A lone lysine stands among leucines on one helix of the target, a positive charge in an otherwise greasy patch. The target was a bacterial MalT-like TPR region domain-containing protein, possibly one domain of it, and the binder was a nanobody.

Target sequence: MARNNAERFYTPELYRLKGELLLQSNMVSTEEAEVCFRQALEIARKQQAKSLELRAALSVARLWQLQGKQEAARQILVATYRWFTEGFATLDLQDARALLEVLQ

Starting nanobody: QVQLQESGGGLVQAGGSLRLSCAASGQTDGVFIMGWFRQAPGKEREFVALIMLIDDFTYYADSVQGRFTISRDNAETTVYLQMNSLKPEDTAVYYCAALEEPGGIAEEAWDYWGQGTQVTVSS

Modelled complex:
């Protein structure tokens, strides 16, 4: 359980980072990393933390793209991307748009 | 602000062991990840190990996997690096680091750094 408000707010990004570190390991399957990314996504959604949700969705979408699951990757990313009406100069939104263009 | 103080460095023969400690003080409530880096003479500082304070997940550089163990004291914000089967190439200044805003394991992502403790492994 989170020890303070700052820890609870950043919990989605902590799970996302854990997933990315697991992907860098040669000893761990991509399934464990995906579980971490999905945990990050679900927690960010419950917190209504749209920027953290987008970042988690990007991690899932990139993994699914590499697995050939292009439509699923597009759908999970679009579900979060469509909420934004500003901030499109940020790296996360630029990355999301670029990936969506590839996933058409 | 967070202050980090390392201890436990020294001279040890190859094959030996050392345990480093890092005590964190100040506004530690927002620290989510603590870890160790090291810098050998003439080289860039490199990642060694980290521990995520939310669930005690640990992650190691390939060069130390199986020989080093990072752990923490639940009662205090203190992190340890147990270094076993030491080799001359482990000779370096070891730095404790702490991370409030998660952003990866690259050196530039970490918010706070200790002053370093020298570990020298003789052959």
């Amino acid at each position: 359980m989170a020890r303070n408000n700052a820890e609870r707010f950043y919990t989605p990004e902590l799970y996302r980072l854990k997933g990315e570190l697991l992907l860098q390991s040669n000893m761990v399957s991509t399934e464990e990393a995906e579980v971490c990314f999905r945990q990050a996504l679900e927690i960010a959604r419950k917190q209504q933390a749209k920027s953290l949700e987008l970042r988690a969705a990007l991690s899932v979408a990139r993994l699914w793209q590499l697995q050939g699951k292009q439509e699923a990757a597009r759908q999970i990313l679009v579900a979060t991307y469509r909420w934004f009406t500003e901030g499109f100069a940020t790296l996360d939104l630029q990355d999301a748009r670029a990936l969506l263009e590839v996933l058409q | 602000q967070v202050q980090l103080q390392e201890s436990g460095g020294g001279l040890v023969q190859a094959g030996g062991s050392l345990r480093l400690s890092c005590a964190a003080s100040g506004q530690t409530d927002g620290v989510f990840i603590m870890g160790w880096f090291r810098q050998a003479p003439g080289k860039e500082r490199e990642f060694v190990a980290l521990i995520m304070l939310i669930d005690d997940f640990t992650y190691y550089a390939d060069s130390v996997q199986g020989r080093f163990t990072i752990s923490r004291d639940n009662a205090e914000t203190t992190v340890y690096l147990q270094m076993n089967s030491l080799k001359p190439e482990d000779t370096a200044v070891y730095y404790c680091a702490a991370l409030e805003e998660p952003g990866g394991i690259a050196e530039e992502a970490w918010d706070y750094w200790g002053q370093g403790t020298q570990v020298t492994v003789s052959s």

Numbering runs sequentially along each chain, without an antibody scheme. All structures, and all verdicts on whether binding rose, fell or held, were computed rather than measured. Each design made changes to the template, the best nanobody so far.

## Design 1: L50R and E100W

With L50R in CDR2 and E100W in CDR3, the nanobody was predicted to bind far worse, and no reliable pose emerged. L50 had rested against target L21, while E100 only grazed target Y10. A charge beside leucine or the bulk of tryptophan could have been responsible.

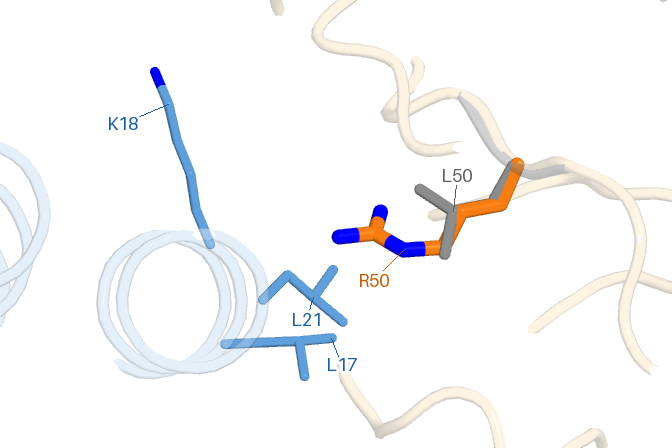
L50R overlaid on the template's pose near target L17, K18 and L21, with the old side chain gray, the new orange and the target blue. Here and below, any dashes link polar atoms that lie close in one sampled model; the text follows the consensus of the predictions, so the two can differ.

## Design 2: P102Y

P102Y in CDR3 decreased predicted affinity. Proline had packed against target Y10, E13 and L14, whereas tyrosine kept only E13. The compact ring probably fitted this helical surface more closely.

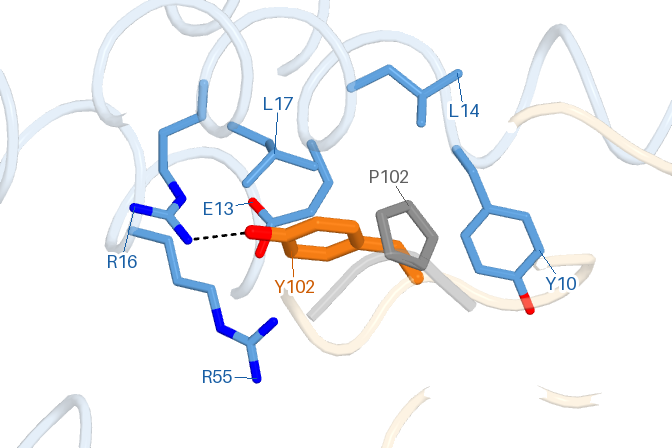
P102Y with target Y10, E13, L14 and L17.

## Design 3: A106G

A106G in CDR3 was computed to be about neutral and was not kept. Neither residue made lasting contact with the target.

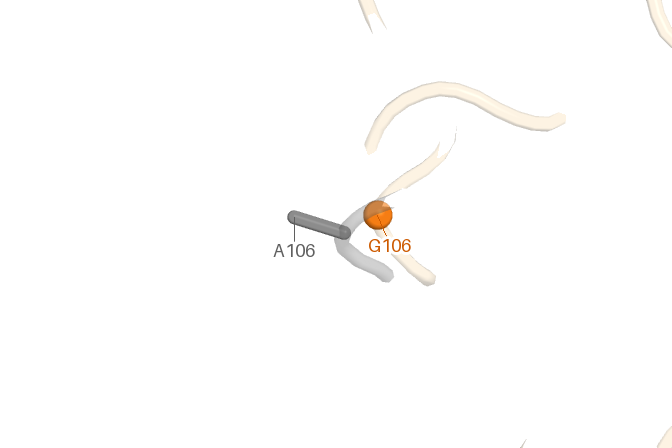
A106G, with no target residue close enough to draw.

## Design 4: G30R and Y59L

Predicted affinity held roughly steady with G30R in CDR1 and Y59L in CDR2, so the template stayed. Leucine still packed on target L21 but could not make tyrosine's hydrogen bond to target Q24. R30 only brushed the target, and gains and losses elsewhere may have balanced out.

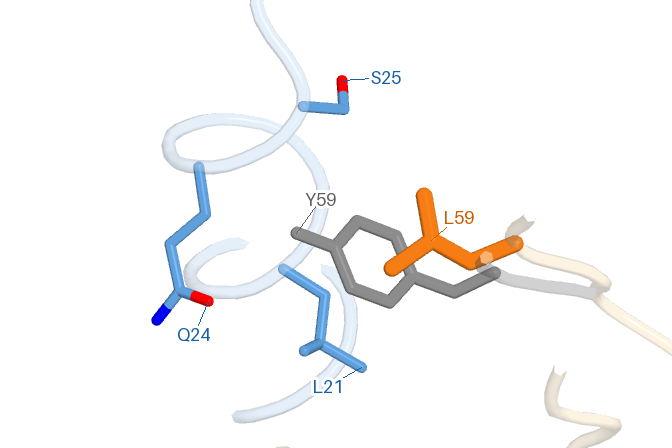
Y59L with target L21, Q24 and S25.

## Design 5: T28Y, F57Y, Y59T and I105M

Combining T28Y, F57Y, Y59T and I105M was computed to be highly unfavorable, leaving no trustworthy pose. F57 had lain against target K18, L21 and L22, and binder Y59 and I105 also touched L21. Three contacts around one leucine were thus altered together, obscuring the cause.

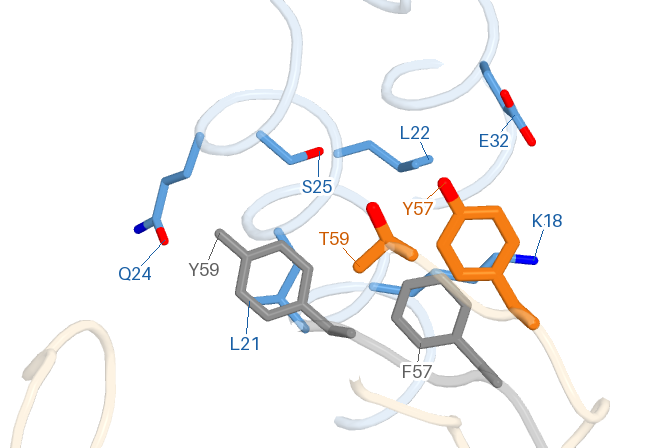
F57Y and Y59T near target K18, L21, L22 and Q24.

## Design 6: I54N and Y59M

The CDR2 pair I54N and Y59M was predicted to bind worse, and in a different pose. Asparagine lost isoleucine's packing on target T11. Methionine reached target L17 and L21 but gave up the Q24 hydrogen bond. Either loss may have mattered.

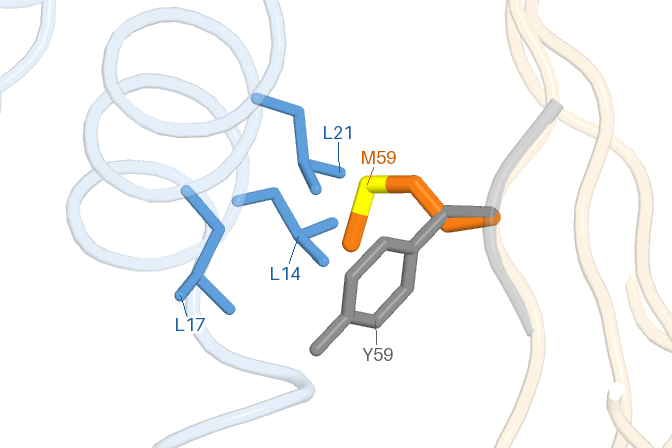
Y59M with target L14, L17 and L21, the old binder overlaid on the new pose.

## Design 7: T28Q, I54Y, Y59W and G104I

Predicted affinity fell sharply with T28Q, I54Y, Y59W and G104I, and the pose became uncertain. Larger side chains replaced I54 against target T11, Y59 against target L21 and G104 near target L17. Crowding was plausible, but could not be pinned on one change.

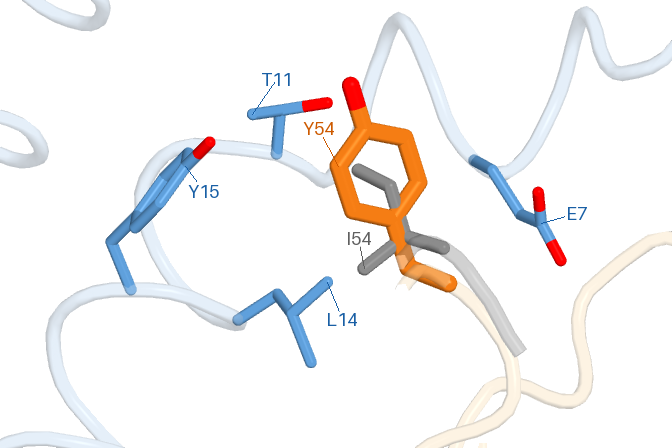
I54Y near target E7, T11, L14 and Y15.

## Design 8: F57Y and P102S

F57Y with P102S was predicted to bind much worse, with no dependable pose. Both added a hydroxyl where a nonpolar ring had packed, F57 by target L21 and L22, and P102 by target Y10 and L14. Burying a hydroxyl without a partner is generally costly.

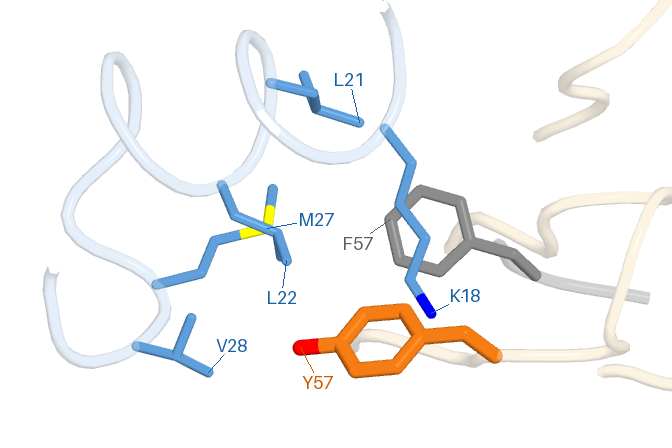
F57Y near target K18, L21 and L22.

## Design 9: F32E

F32E in CDR1 increased predicted affinity and became the template. Phenylalanine had packed on target A6, E7, Y10 and L14. Glutamate kept L14 and formed a salt bridge with R8, in a target loop. Binder D29 also gained a backbone hydrogen bond to R8, and binder E101 a hydrogen bond to Y10. These polar pairings apparently outweighed the lost ring.

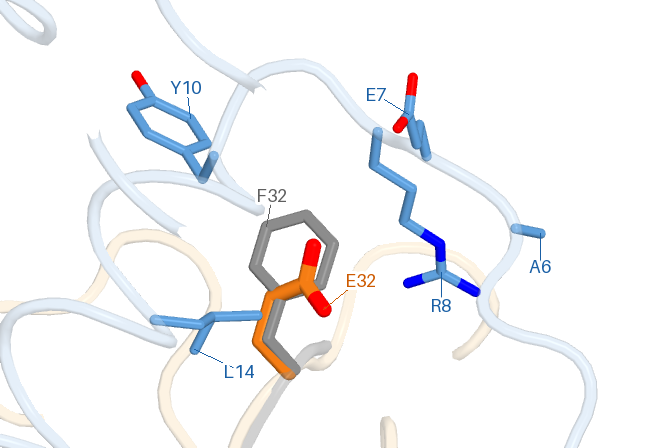
F32E with target A6, E7, R8, Y10 and L14.

## Design 10: D55Y, F57M, Y59L and G104M

Together, D55Y, F57M, Y59L and G104M were computed to be strongly unfavorable, and no convincing pose remained. They removed D55's salt bridge to target K18, the F57 ring beside it and the hydroxyl that bonded to target Q24, so several explanations were possible.

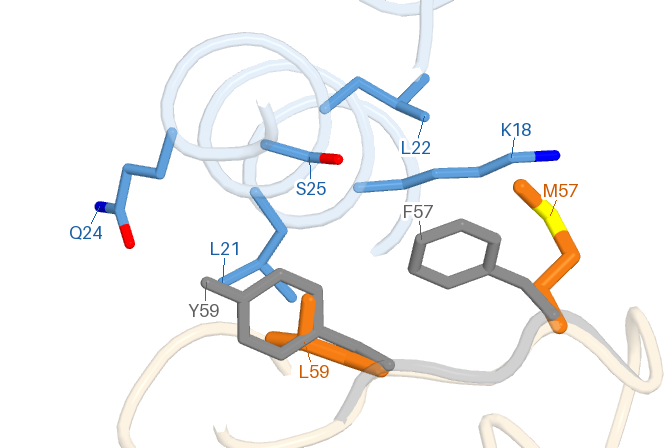
F57M and Y59L overlaid on the template's pose near target K18, L21, L22 and Q24.

## Design 11: D55Y

D55Y alone, in CDR2, caused a large decrease in predicted affinity and left no reliable pose. Tyrosine could not replace aspartate's charge opposite target K18, suggesting that this salt bridge anchored the interface.

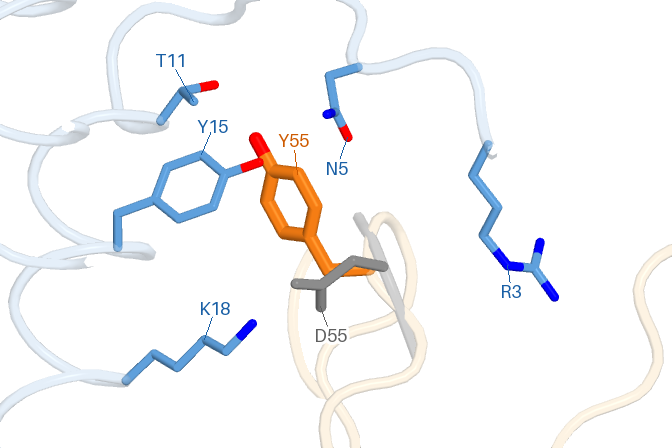
D55Y overlaid on the template's pose near target T11, Y15 and K18.

## Design 12: E32V, D55V, P102N and I105F

The design with E32V, D55V, P102N and I105F was predicted to bind far worse, in a shifted pose. The valines packed on target L14 and Y15 but forfeited the salt bridges to R8 and K18. F105 occupied proline's former patch, while N102 only skimmed target Y10. New packing and a bridge from binder E101 to R8 apparently could not compensate.

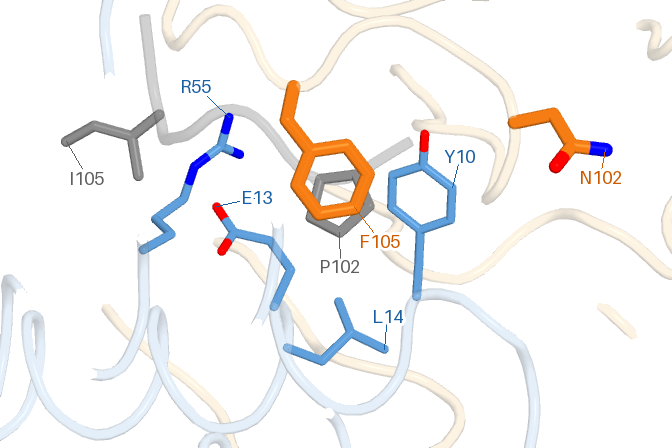
P102N and I105F with target Y10, E13 and L14, the old binder overlaid on the new pose.

## Design 13: I54P

I54P in CDR2 was computed to be very unfavorable, and the pose was unresolved. Isoleucine had packed on target T11 and Y15. Proline reaches less far and constrains the backbone, which might also have displaced neighboring binder D55.

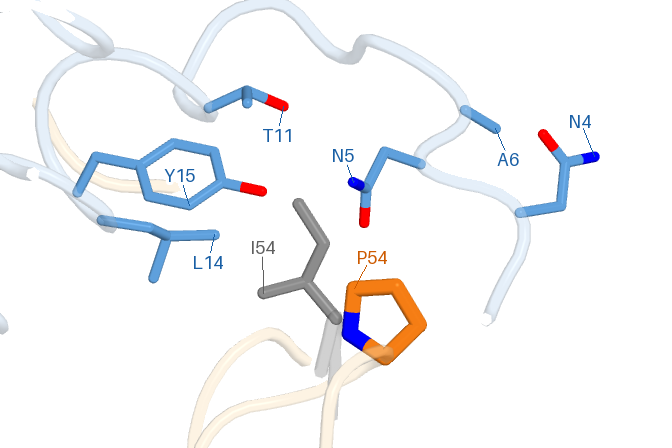
I54P overlaid on the template's pose near target N5, T11, L14 and Y15.

## Design 14: M52L and Y59W

With M52L and Y59W in CDR2, the nanobody was predicted to bind better, and both entered the template. Leucine kept methionine's packing on target K18 but not on L17, which binder I105 picked up. Tryptophan packed on target L21 and hydrogen-bonded to its backbone instead of Q24. Neither change could be credited alone.

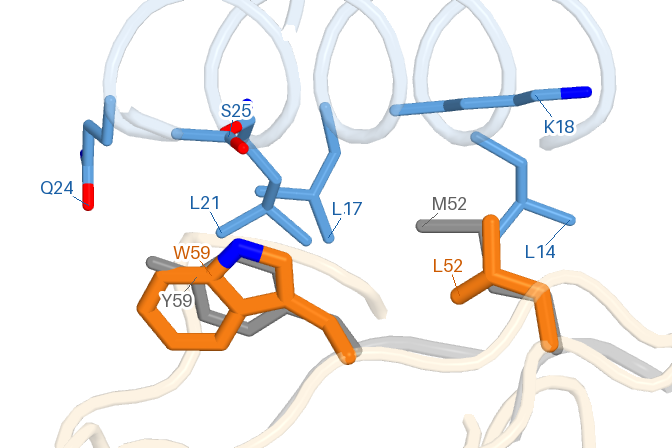
Y59W and M52L with target L17, K18, L21 and Q24.

## Design 15: V31K, L52F, F57V and P102A

Predicted affinity dropped steeply with V31K, L52F, F57V and P102A, and no credible pose was found. The changes put a positive charge near target R8, added bulk by target K18 and shrank two well-packed residues. Any of these could have hurt.

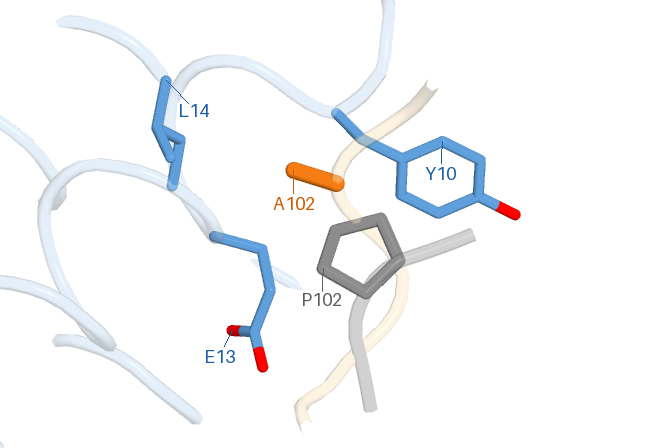
P102A near target Y10, E13 and L14.

## Design 16: V31I, W59Y, G103Y and D111N

The set V31I, W59Y, G103Y and D111N was computed to be favorable and became the template. Y103 in CDR3 packed on target Y10 and E13, where glycine had made no lasting contact, and Y59 restored the bond to target Q24. I31 only grazed the target and N111 stayed clear. The new packing was a plausible contributor, though never tested alone.

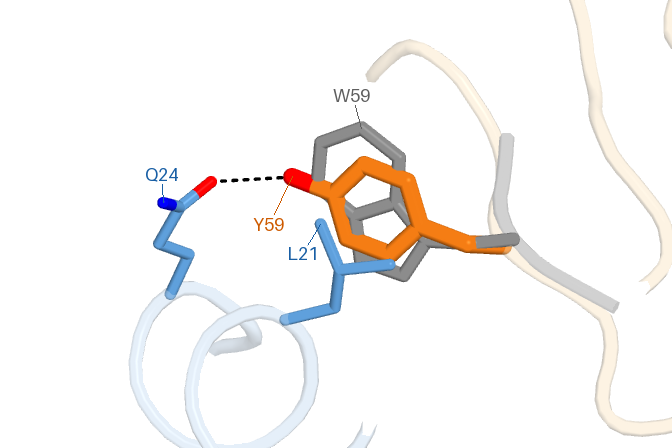
W59Y with target L21 and Q24.

## Design 17: F57I

F57I in CDR2 was predicted to bind far worse, with no dependable pose. Isoleucine is also hydrophobic, so it was probably phenylalanine's broad, flat shape that suited target K18, L21 and L22.

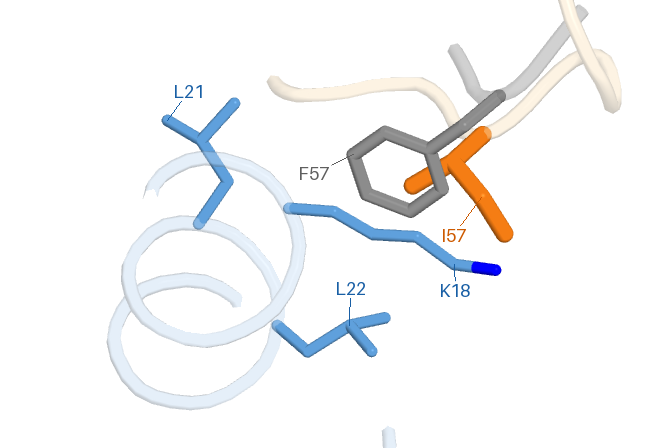
F57I near target K18, L21 and L22.

## Design 18: D29G and I33L

D29G and I33L in CDR1 decreased predicted affinity. The backbone hydrogen bond to target R8 and the packing on target L14 both survived, although binder Y103 lost target E13. The contacts did not clearly explain the decline.

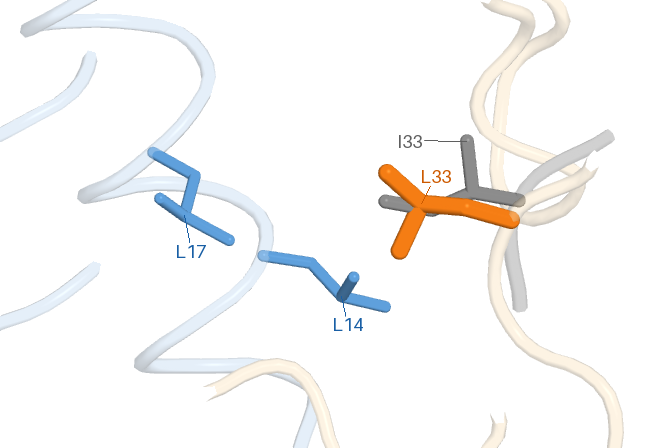
I33L with target L14 and L17.

## What the predictions favor

Design 16 was the best overall and was predicted to bind far better than the start, with a confidently modelled interface. It carried V31I, F32E, M52L, G103Y and D111N.

Final nanobody: QVQLQESGGGLVQAGGSLRLSCAASGQTDGIEIMGWFRQAPGKEREFVALILLIDDFTYYADSVQGRFTISRDNAETTVYLQMNSLKPEDTAVYYCAALEEPYGIAEEAWNYWGQGTQVTVSS

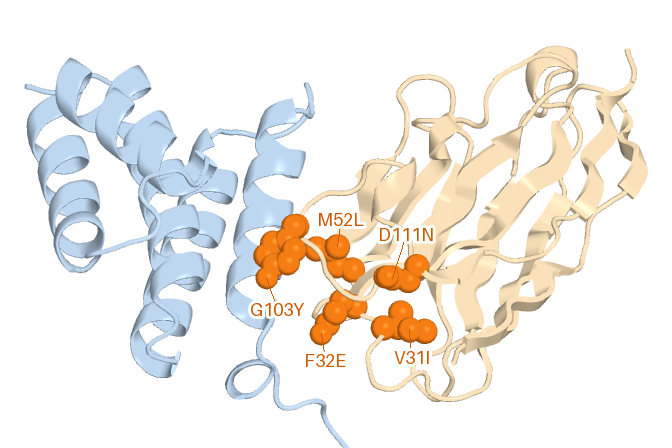
The final complex, target pale blue and binder pale orange, with side chains that differ from the start as orange spheres.

The predictions favor a hydrophobic center flanked by two binder acids: D55 for target K18, and E32 for target R8 and, in the final model, R3. In the center, they favor phenylalanine at binder 57 against target K18, L21 and L22, and isoleucine at 54 against target T11, L14 and Y15. Aliphatic side chains at binder 33, 50, 52 and 105 completed the packing along that helix.

At the edges, they favor compact P102 against target Y10 and L14, with Y103 alongside. Binder 59 was more tolerant, with tyrosine or tryptophan each packing on target L21 and offering a hydrogen bond.

The changes to avoid are removing the acid at 55 and replacing I54, F57 or P102. Every design that did so was predicted to bind worse, including at least one single change at each position.